Interviewer: A lone tryptophan sits near the end of our target, a sequence from Pleocyemata tetratricopeptide repeat protein 28.

The target reads: MSSLRAISVAAVTPSRTGAADAVSYMQQDLAVAKSLGDIAGECRAHGNLGSAYFSKGNYKEALTSHRYQLVLAMKCKDTQAAASALTSLGKWTQ

The starting minibinder, 74 residues long, reads: DKEEELRKVREKYAKRLAKILAMISKLAEKMEAGDEDDDEDEEEIEEILEKFLKSYEKLVEKYLKDLEKIEKRD

Predicted complex (target, then binder):
């Protein structure tokens, strides 16, 4: 029997200071997109952040994120991303 | 009584929120339709759009505050 079957050792190396959550990963995606000059990736990251914030009830942060999503979508001439951002901004008109 | 107050708050804000959002949508269409040779116009439209978006955000914050005040009253 081999002792090399210590299968999830790397998976059990926990971080006590911050459990990974969806917002934290999306903020990392945003930072990477910014460092690469990837405007479309930046736009998508803001859209994901906005949706995550809305689900948490963080409406101020959701509004800010979807504002950035819309502005970047328009700079990229991405009609679908702009429509998505406008739909998200419309959540409060209901 | 509480439900009617909530309805009045929703009516108070609904038209204005939708109106600002419609103006935002119209500016977005103009920016998408603009040609690249008009960079100065595009920058101006973007600046106006940011002002409308901030106004929209402020109005949503007021709307949510007014709803919360009513929901917390007993």
């Amino acid at each position: 029997m081999s002792s090399l079957r210590a299968i999830s050792v790397a998976a059990v190396t926990p971080s006590r200071t911050g459990a990974a959550d969806a917002v934290s990963y999306m903020q990392q995606d945003l930072a990477v997109a910014k460092s690469l000059g990837d405007i479309a990736g930046e736009c998508r990251a803001h859209g994901n952040l906005g949706s995550a914030y809305f689900s948490k009830g963080n409406y101020k942060e959701a509004l800010t994120s979807h504002r950035y999503q819309l502005v970047l979508a328009m700079k990229c001439k991405d009609t679908q991303a702009a429509a998505s951002a406008l739909t998200s901004l419309g959540k409060w008109t209901q | 009584d509480k439900e009617e107050e909530l309805r009045k708050v929703r009516e108070k804000y609904a038209k204005r929120l939708a109106k600002i959002l419609a103006m935002i949508s119209k500016l977005a269409e103009k920016m998408e339709a603009g040609d690249e040779d008009d960079d100065e116009d595009e920058e101006e439209i973007e600046e106006i759009l940011e002002k409308f978006l901030k106004s929209y955000e402020k109005l949503v914050e007021k709307y949510l505050k007014d709803l919360e005040k009513i929901e917390k009253r007993d």

How do they meet?

Designer: Two binder helices lie against a mostly helical surface that includes that tryptophan, Trp92. Every structure and outcome here is a computed view of the interface, not a laboratory measurement.

Interviewer: The first candidate combines Glu32His and Tyr56Asn. Binder Glu32, in the first helix, only grazes the target around Thr79. Binder Tyr56, in the second, touches target Leu63, Leu89 and Thr93 and hydrogen-bonds to the Leu89 backbone. Would you expect a looser hold?

Designer: Yes, the predicted hold is far looser, and no reliable placement emerges. Losing the ring between two leucines is a plausible cause, but the mutations cannot be judged separately here.

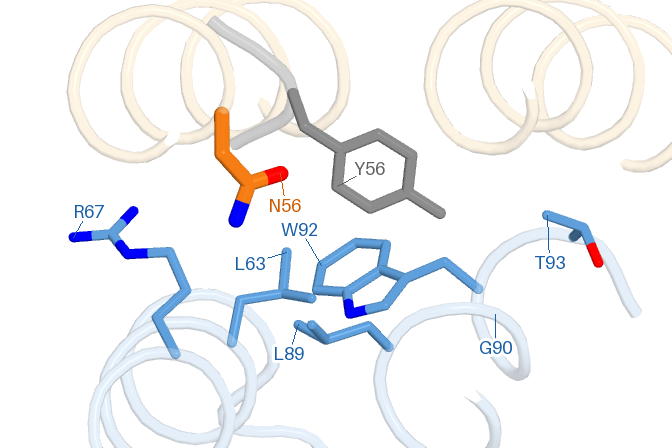
Tyr56Asn, with the old side chain gray, the new one orange, and target residues including Leu63, Leu89 and Thr93 blue. Dashes in these pictures mark polar contacts in a single prediction; the text goes by what most predictions agree on, which may be fewer bonds.

Interviewer: Binder Leu53, in the second helix, rests against target Arg67 and Leu70. Does Leu53Arg disrupt association?

Designer: Yes, severely, in the prediction, which leaves the binder's position uncertain. The mutation probably trades hydrophobic packing for a positive charge beside the target's own arginine.

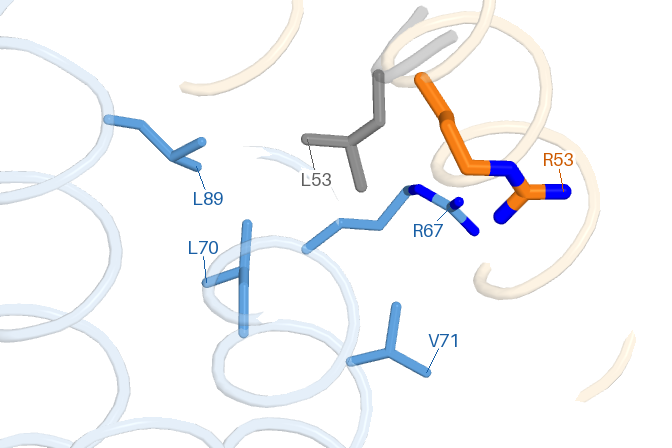
Leu53Arg, laid onto the earlier design's pose, with target Arg67 and Leu70.

Interviewer: Return to binder Tyr56 and its bond to the target's Leu89 backbone. How does Tyr56Phe, which removes the hydroxyl, alter the interaction?

Designer: The modelled interaction is enhanced, and this becomes the baseline. The ring meets target Leu63, Leu89 and Trp92. Binder Ala14 and Ala18 now reach target Thr93, and binder Leu17 reaches Trp92. A purely nonpolar ring may let the first helix settle closer, outweighing the lost bond.

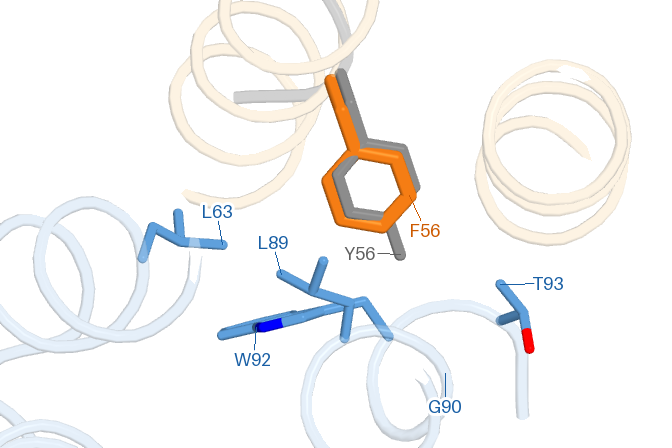
Tyr56Phe with target Leu63, Leu89 and Trp92.

Interviewer: Farther along the second helix, binder Leu64 touches target Tyr59 and Trp92. How do you rate Leu64Ser?

Designer: Very harmful to predicted binding, with no dependable arrangement of the pair. Serine is probably too small and polar to cover those aromatic rings.

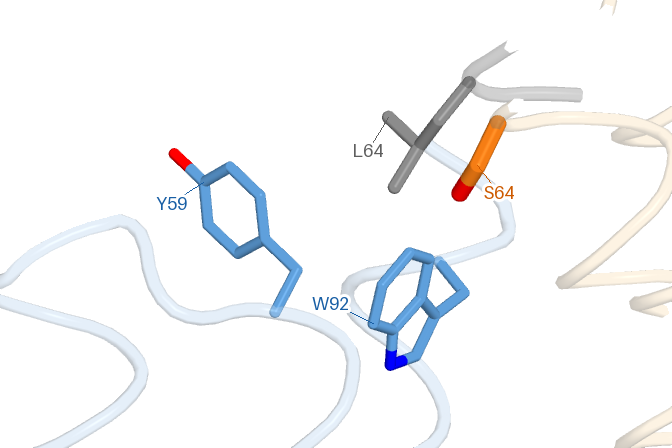
Leu64Ser with target Tyr59 and Trp92.

Interviewer: Binder Ala14, in the first helix, sits against target Thr93. Would you expect Ala14Thr to loosen the hold?

Designer: No, it is predicted to tighten it, so it joins Tyr56Phe in the baseline. Threonine touches the same target residue. It may fill the space better, though the contacts alone don't explain the gain.

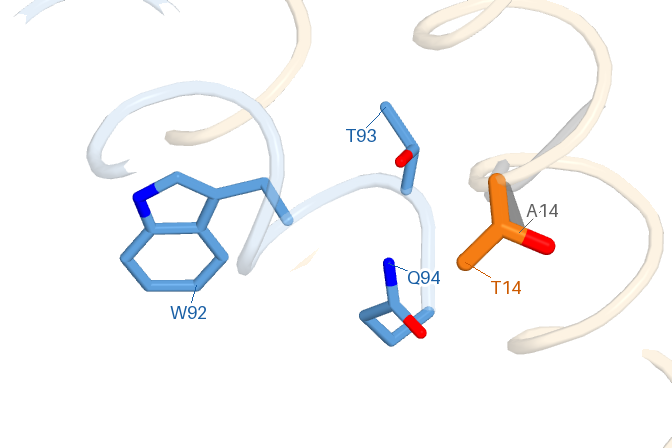
Ala14Thr with target Trp92, Thr93 and Gln94.

Interviewer: Binder Phe56 lies among target Leu63, Leu89 and Trp92. Does Phe56His disrupt association?

Designer: Yes, computed association suffers greatly. Histidine hydrogen-bonds to target Arg67, Trp92 and the Leu89 backbone, but leaves Leu63, while binder Thr14 and Ala18 part from target Thr93. The new polar bonds apparently cannot repay the lost packing.

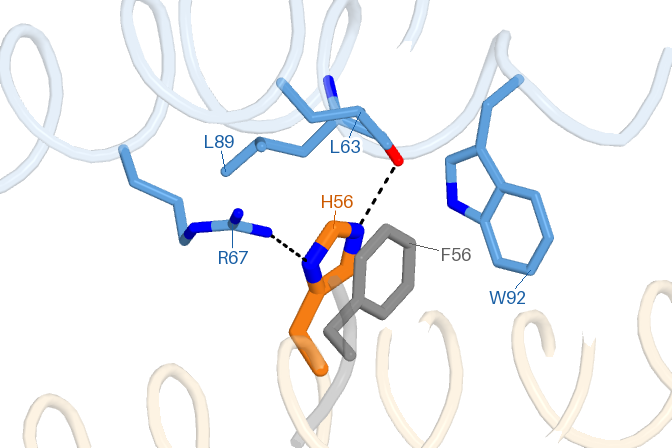
Phe56His with target Leu63, Arg67, Leu89 and Trp92.

Interviewer: One helical turn along, binder Val60 touches target Leu63 and Trp92. What does Val60Met do to the interaction?

Designer: The predicted interaction is greatly diminished. Methionine keeps both partners, but binder Tyr63 loses target Trp92, and binder Met31 loses its backbone hydrogen bond to target Lys77. The longer side chain may shift how the binder sits.

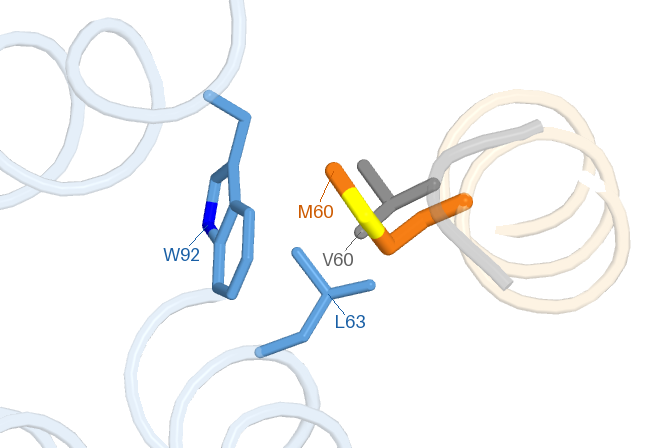
Val60Met with target Leu63 and Trp92.

Interviewer: Binder Leu17 leans on target Trp92 from the first helix. Rate Leu17Ile.

Designer: Most likely very harmful, as the prediction finds no convincing way to seat the binder. Isoleucine is equally large but branches nearer the backbone, so shape seems to matter beside the tryptophan.

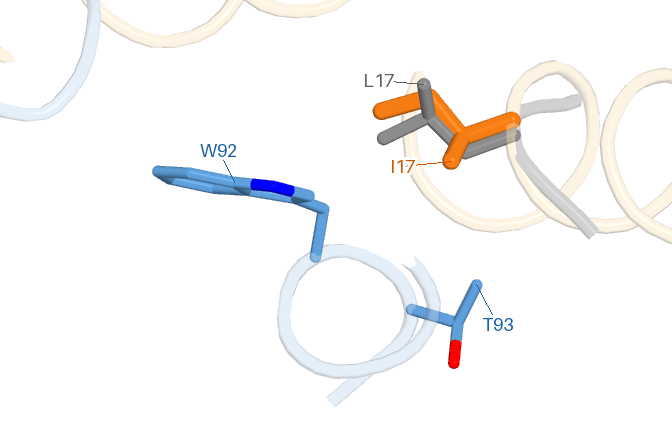
Leu17Ile with target Trp92 and Thr93.

Interviewer: In the same helix, binder Ala18 touches target Thr93, and binder Ala28 touches target Met74. Would Ala18His with Ala28Phe loosen the hold?

Designer: Yes, the modelled hold is much looser. The histidine keeps Thr93 and the phenylalanine reaches target Leu70, Met74 and Ala82, but binder Met31 loses its backbone bond to target Lys77. Added bulk may prop the helix away, though either mutation could be responsible.

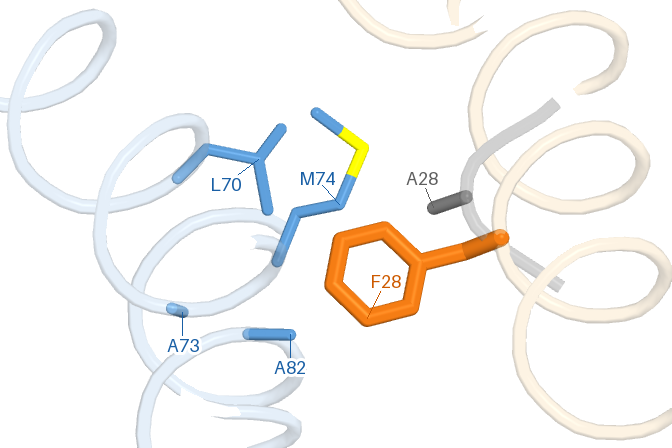
Ala28Phe with target Leu70, Met74 and Ala82.

Interviewer: Binder Leu21, in the first helix, meets target Leu89 and Thr93, while binder Val60 meets target Leu63 and Trp92. Do Leu21Met and Val60Leu together disrupt association?

Designer: Yes, predicted association is far poorer, with no trustworthy pose. Crowding at binder position 60 would fit the methionine result there, but Leu21Met may contribute too.

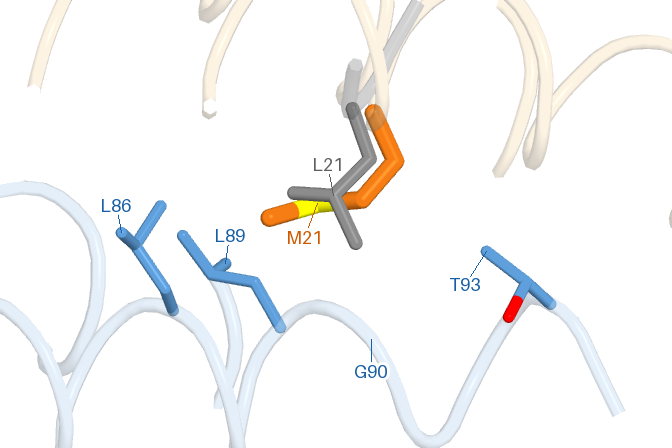
Leu21Met with target Leu86, Leu89 and Thr93.

Interviewer: Binder Leu53 contacts target Arg67 and Leu70, and binder Leu64 contacts target Tyr59 and Trp92. How does Leu53Met with Leu64Trp alter the interaction?

Designer: The computed interaction is sharply diminished, and the geometry is too uncertain to read. Both replacements are hydrophobic, which suggests that at least one position also needs a particular shape.

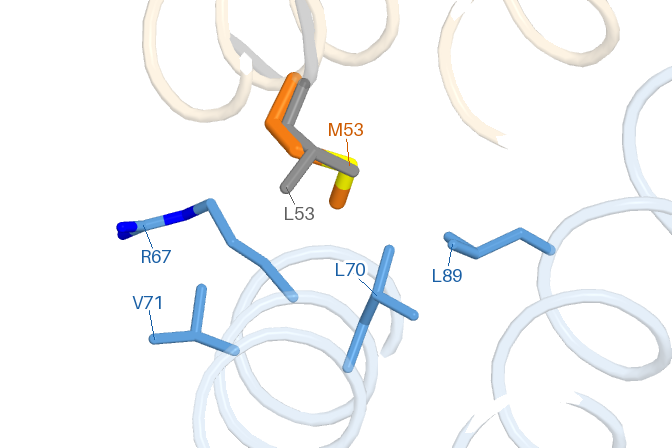
Leu53Met with target Arg67 and Leu70.

Interviewer: Binder Glu57, in the second helix, touches target Leu63, hydrogen-bonds to Thr64 and forms a salt bridge with Arg67. Rate Glu57Trp paired with Leu64Tyr, which replaces the leucine beside target Tyr59 and Trp92.

Designer: Very harmful to expected binding, and no clear complex emerges. Removing the charge pair could be costly, as could forcing in large rings, and this candidate cannot distinguish them.

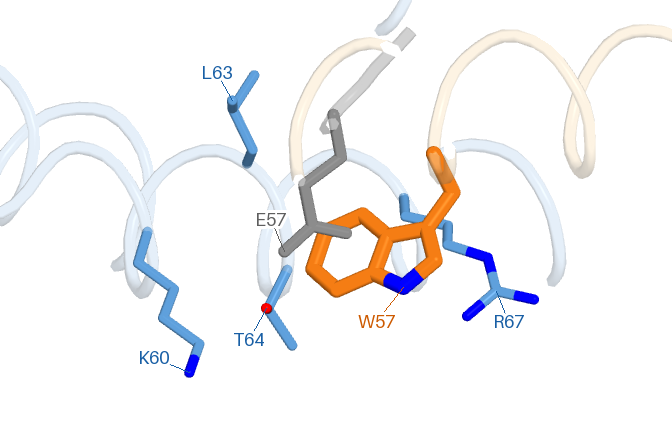
Glu57Trp with target Leu63, Thr64 and Arg67.

Interviewer: Earlier in that helix, binder Glu46 forms a salt bridge with target Lys75. Would you expect Glu46Asp to loosen the hold?

Designer: Yes, it loosens in the prediction. Aspartate keeps the charge but makes no lasting target contact, probably because it is one carbon shorter.

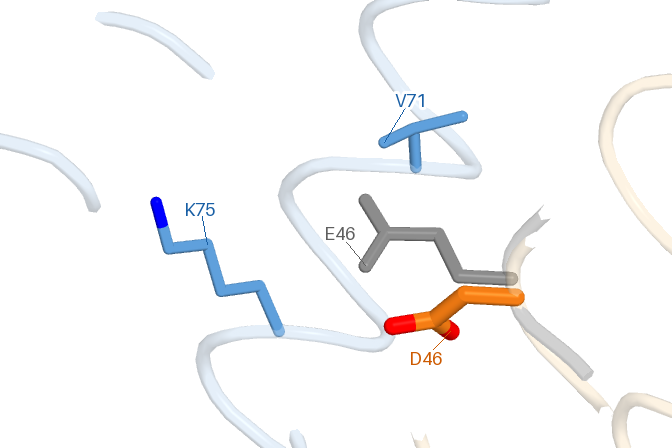
Glu46Asp with target Val71 and Lys75.

Interviewer: In the baseline, binder Glu32 touches target Thr79, and binder Glu46 still pairs with target Lys75. Do Glu32Ala and Glu46Met disrupt association?

Designer: No, predicted association is promoted, and both enter the baseline. The alanine only brushes the target, while the methionine spans target Val71, Met74 and Lys75. Binder Leu49 gains target Met74, and binder Met31 trades its hydrogen bond to target Lys77 for packing. Broader nonpolar contact may outweigh the lost salt bridges, including that of binder Glu50 with target Arg67, but neither mutation can take sole credit.

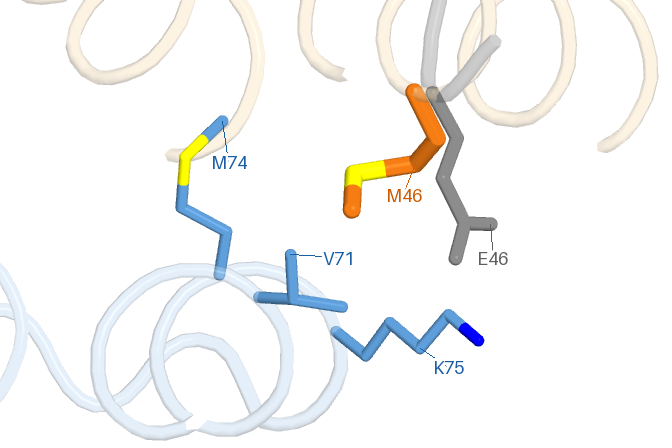
Glu46Met with target Val71, Met74 and Lys75.

Interviewer: Binder Ala18 rests on target Thr93. How does Ala18Asn alter the interaction?

Designer: The modelled interaction is diminished. Asparagine adds hydrogen bonds to Thr93, yet binder Phe56 and Leu64 both lose target Trp92. Accommodating it may draw the binder off the tryptophan.

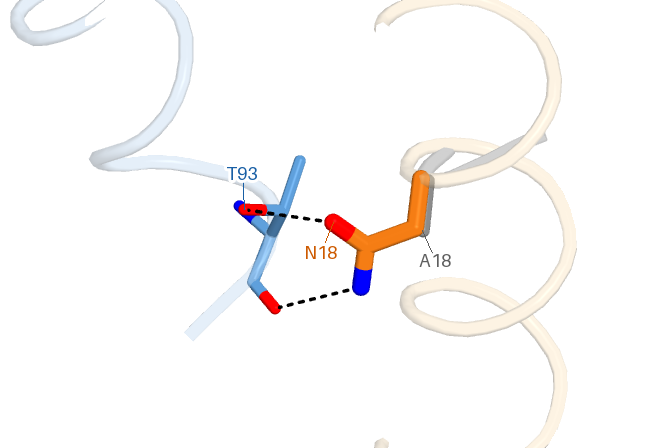
Ala18Asn with target Thr93.

Interviewer: Rate Phe56Leu, which removes the binder's ring from among target Leu63, Leu89 and Trp92.

Designer: Very harmful, by prediction. Leucine retains only Leu89, and binder Leu53 loses target Leu70. Being nonpolar seems insufficient here without the reach of a ring.

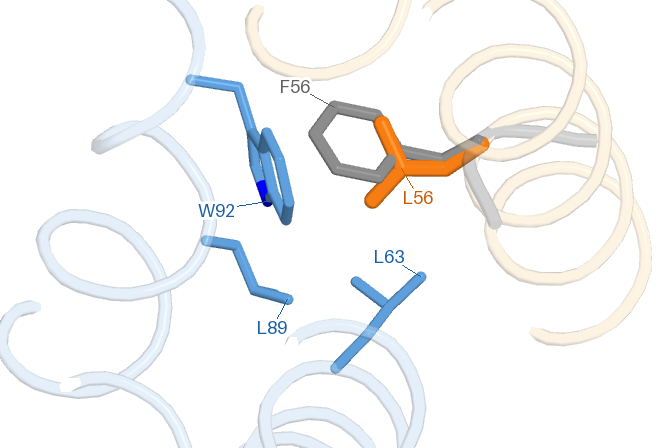
Phe56Leu with target Leu63, Leu89 and Trp92.

Interviewer: Binder Ile24, in the first helix, skims target Leu70 and Leu86, and binder Tyr63, in the second, lies against target Trp92. Would Ile24Leu with Tyr63Lys loosen the hold?

Designer: Yes, the computed hold is looser. The leucine remains peripheral, and the lysine hydrogen-bonds to the target backbone at Trp92 and Gln94. Binder Leu17 slips from Trp92 to target Thr93. Reduced cover on the tryptophan is a likely cause, though neither mutation is isolated.

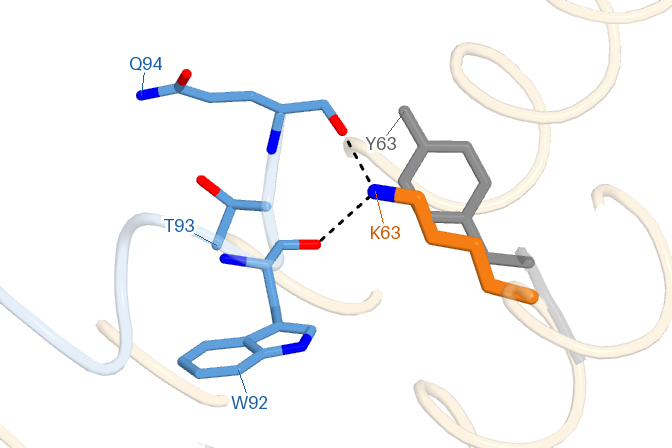
Tyr63Lys with target Trp92, Thr93 and Gln94.

Interviewer: Which candidate is best overall?

Designer: The one carrying Ala14Thr, Glu32Ala, Glu46Met and Tyr56Phe. It is predicted to bind far better than the start, and its interface is modelled with confidence.

Its sequence is: DKEEELRKVREKYTKRLAKILAMISKLAEKMAAGDEDDDEDEEEIMEILEKFLKSFEKLVEKYLKDLEKIEKRD

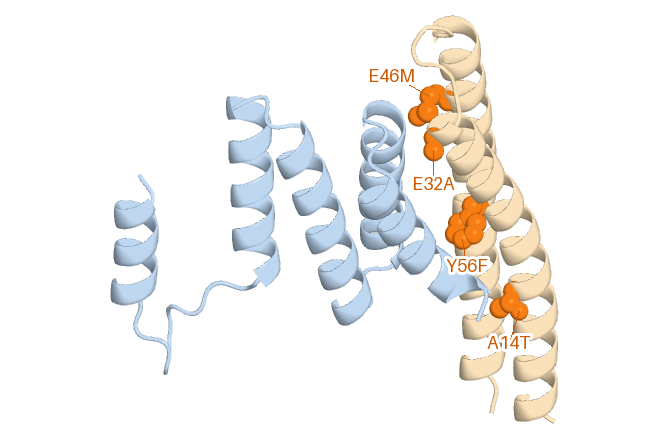
The final complex, with the target pale blue, the binder pale orange, and side chains that differ from the start as orange spheres.

Interviewer: What does this target want from a binder?

Designer: The predictions favor closely fitted nonpolar packing around target Trp92, Leu63 and Leu89. On the binder, that means phenylalanine at 56, supported by Leu17, Leu21, a compact Val60, Tyr63 and Leu64. Small side chains, binder Thr14 and Ala18, suit target Thr93.

In the middle, they favor keeping binder Leu53 against target Leu70, and binder Glu57 paired with target Arg67. Around target Met74, they favor a second nonpolar cluster of binder Ala28, Met31, Met46 and Leu49, with alanine at 32 accompanying it.

They disfavor a positive charge at binder position 53, a shortened acid at 46, serine at 64, isoleucine at 17, and extra bulk at 18 or 60. They also argue against gaining hydrogen bonds at the expense of packing near the target's tryptophan.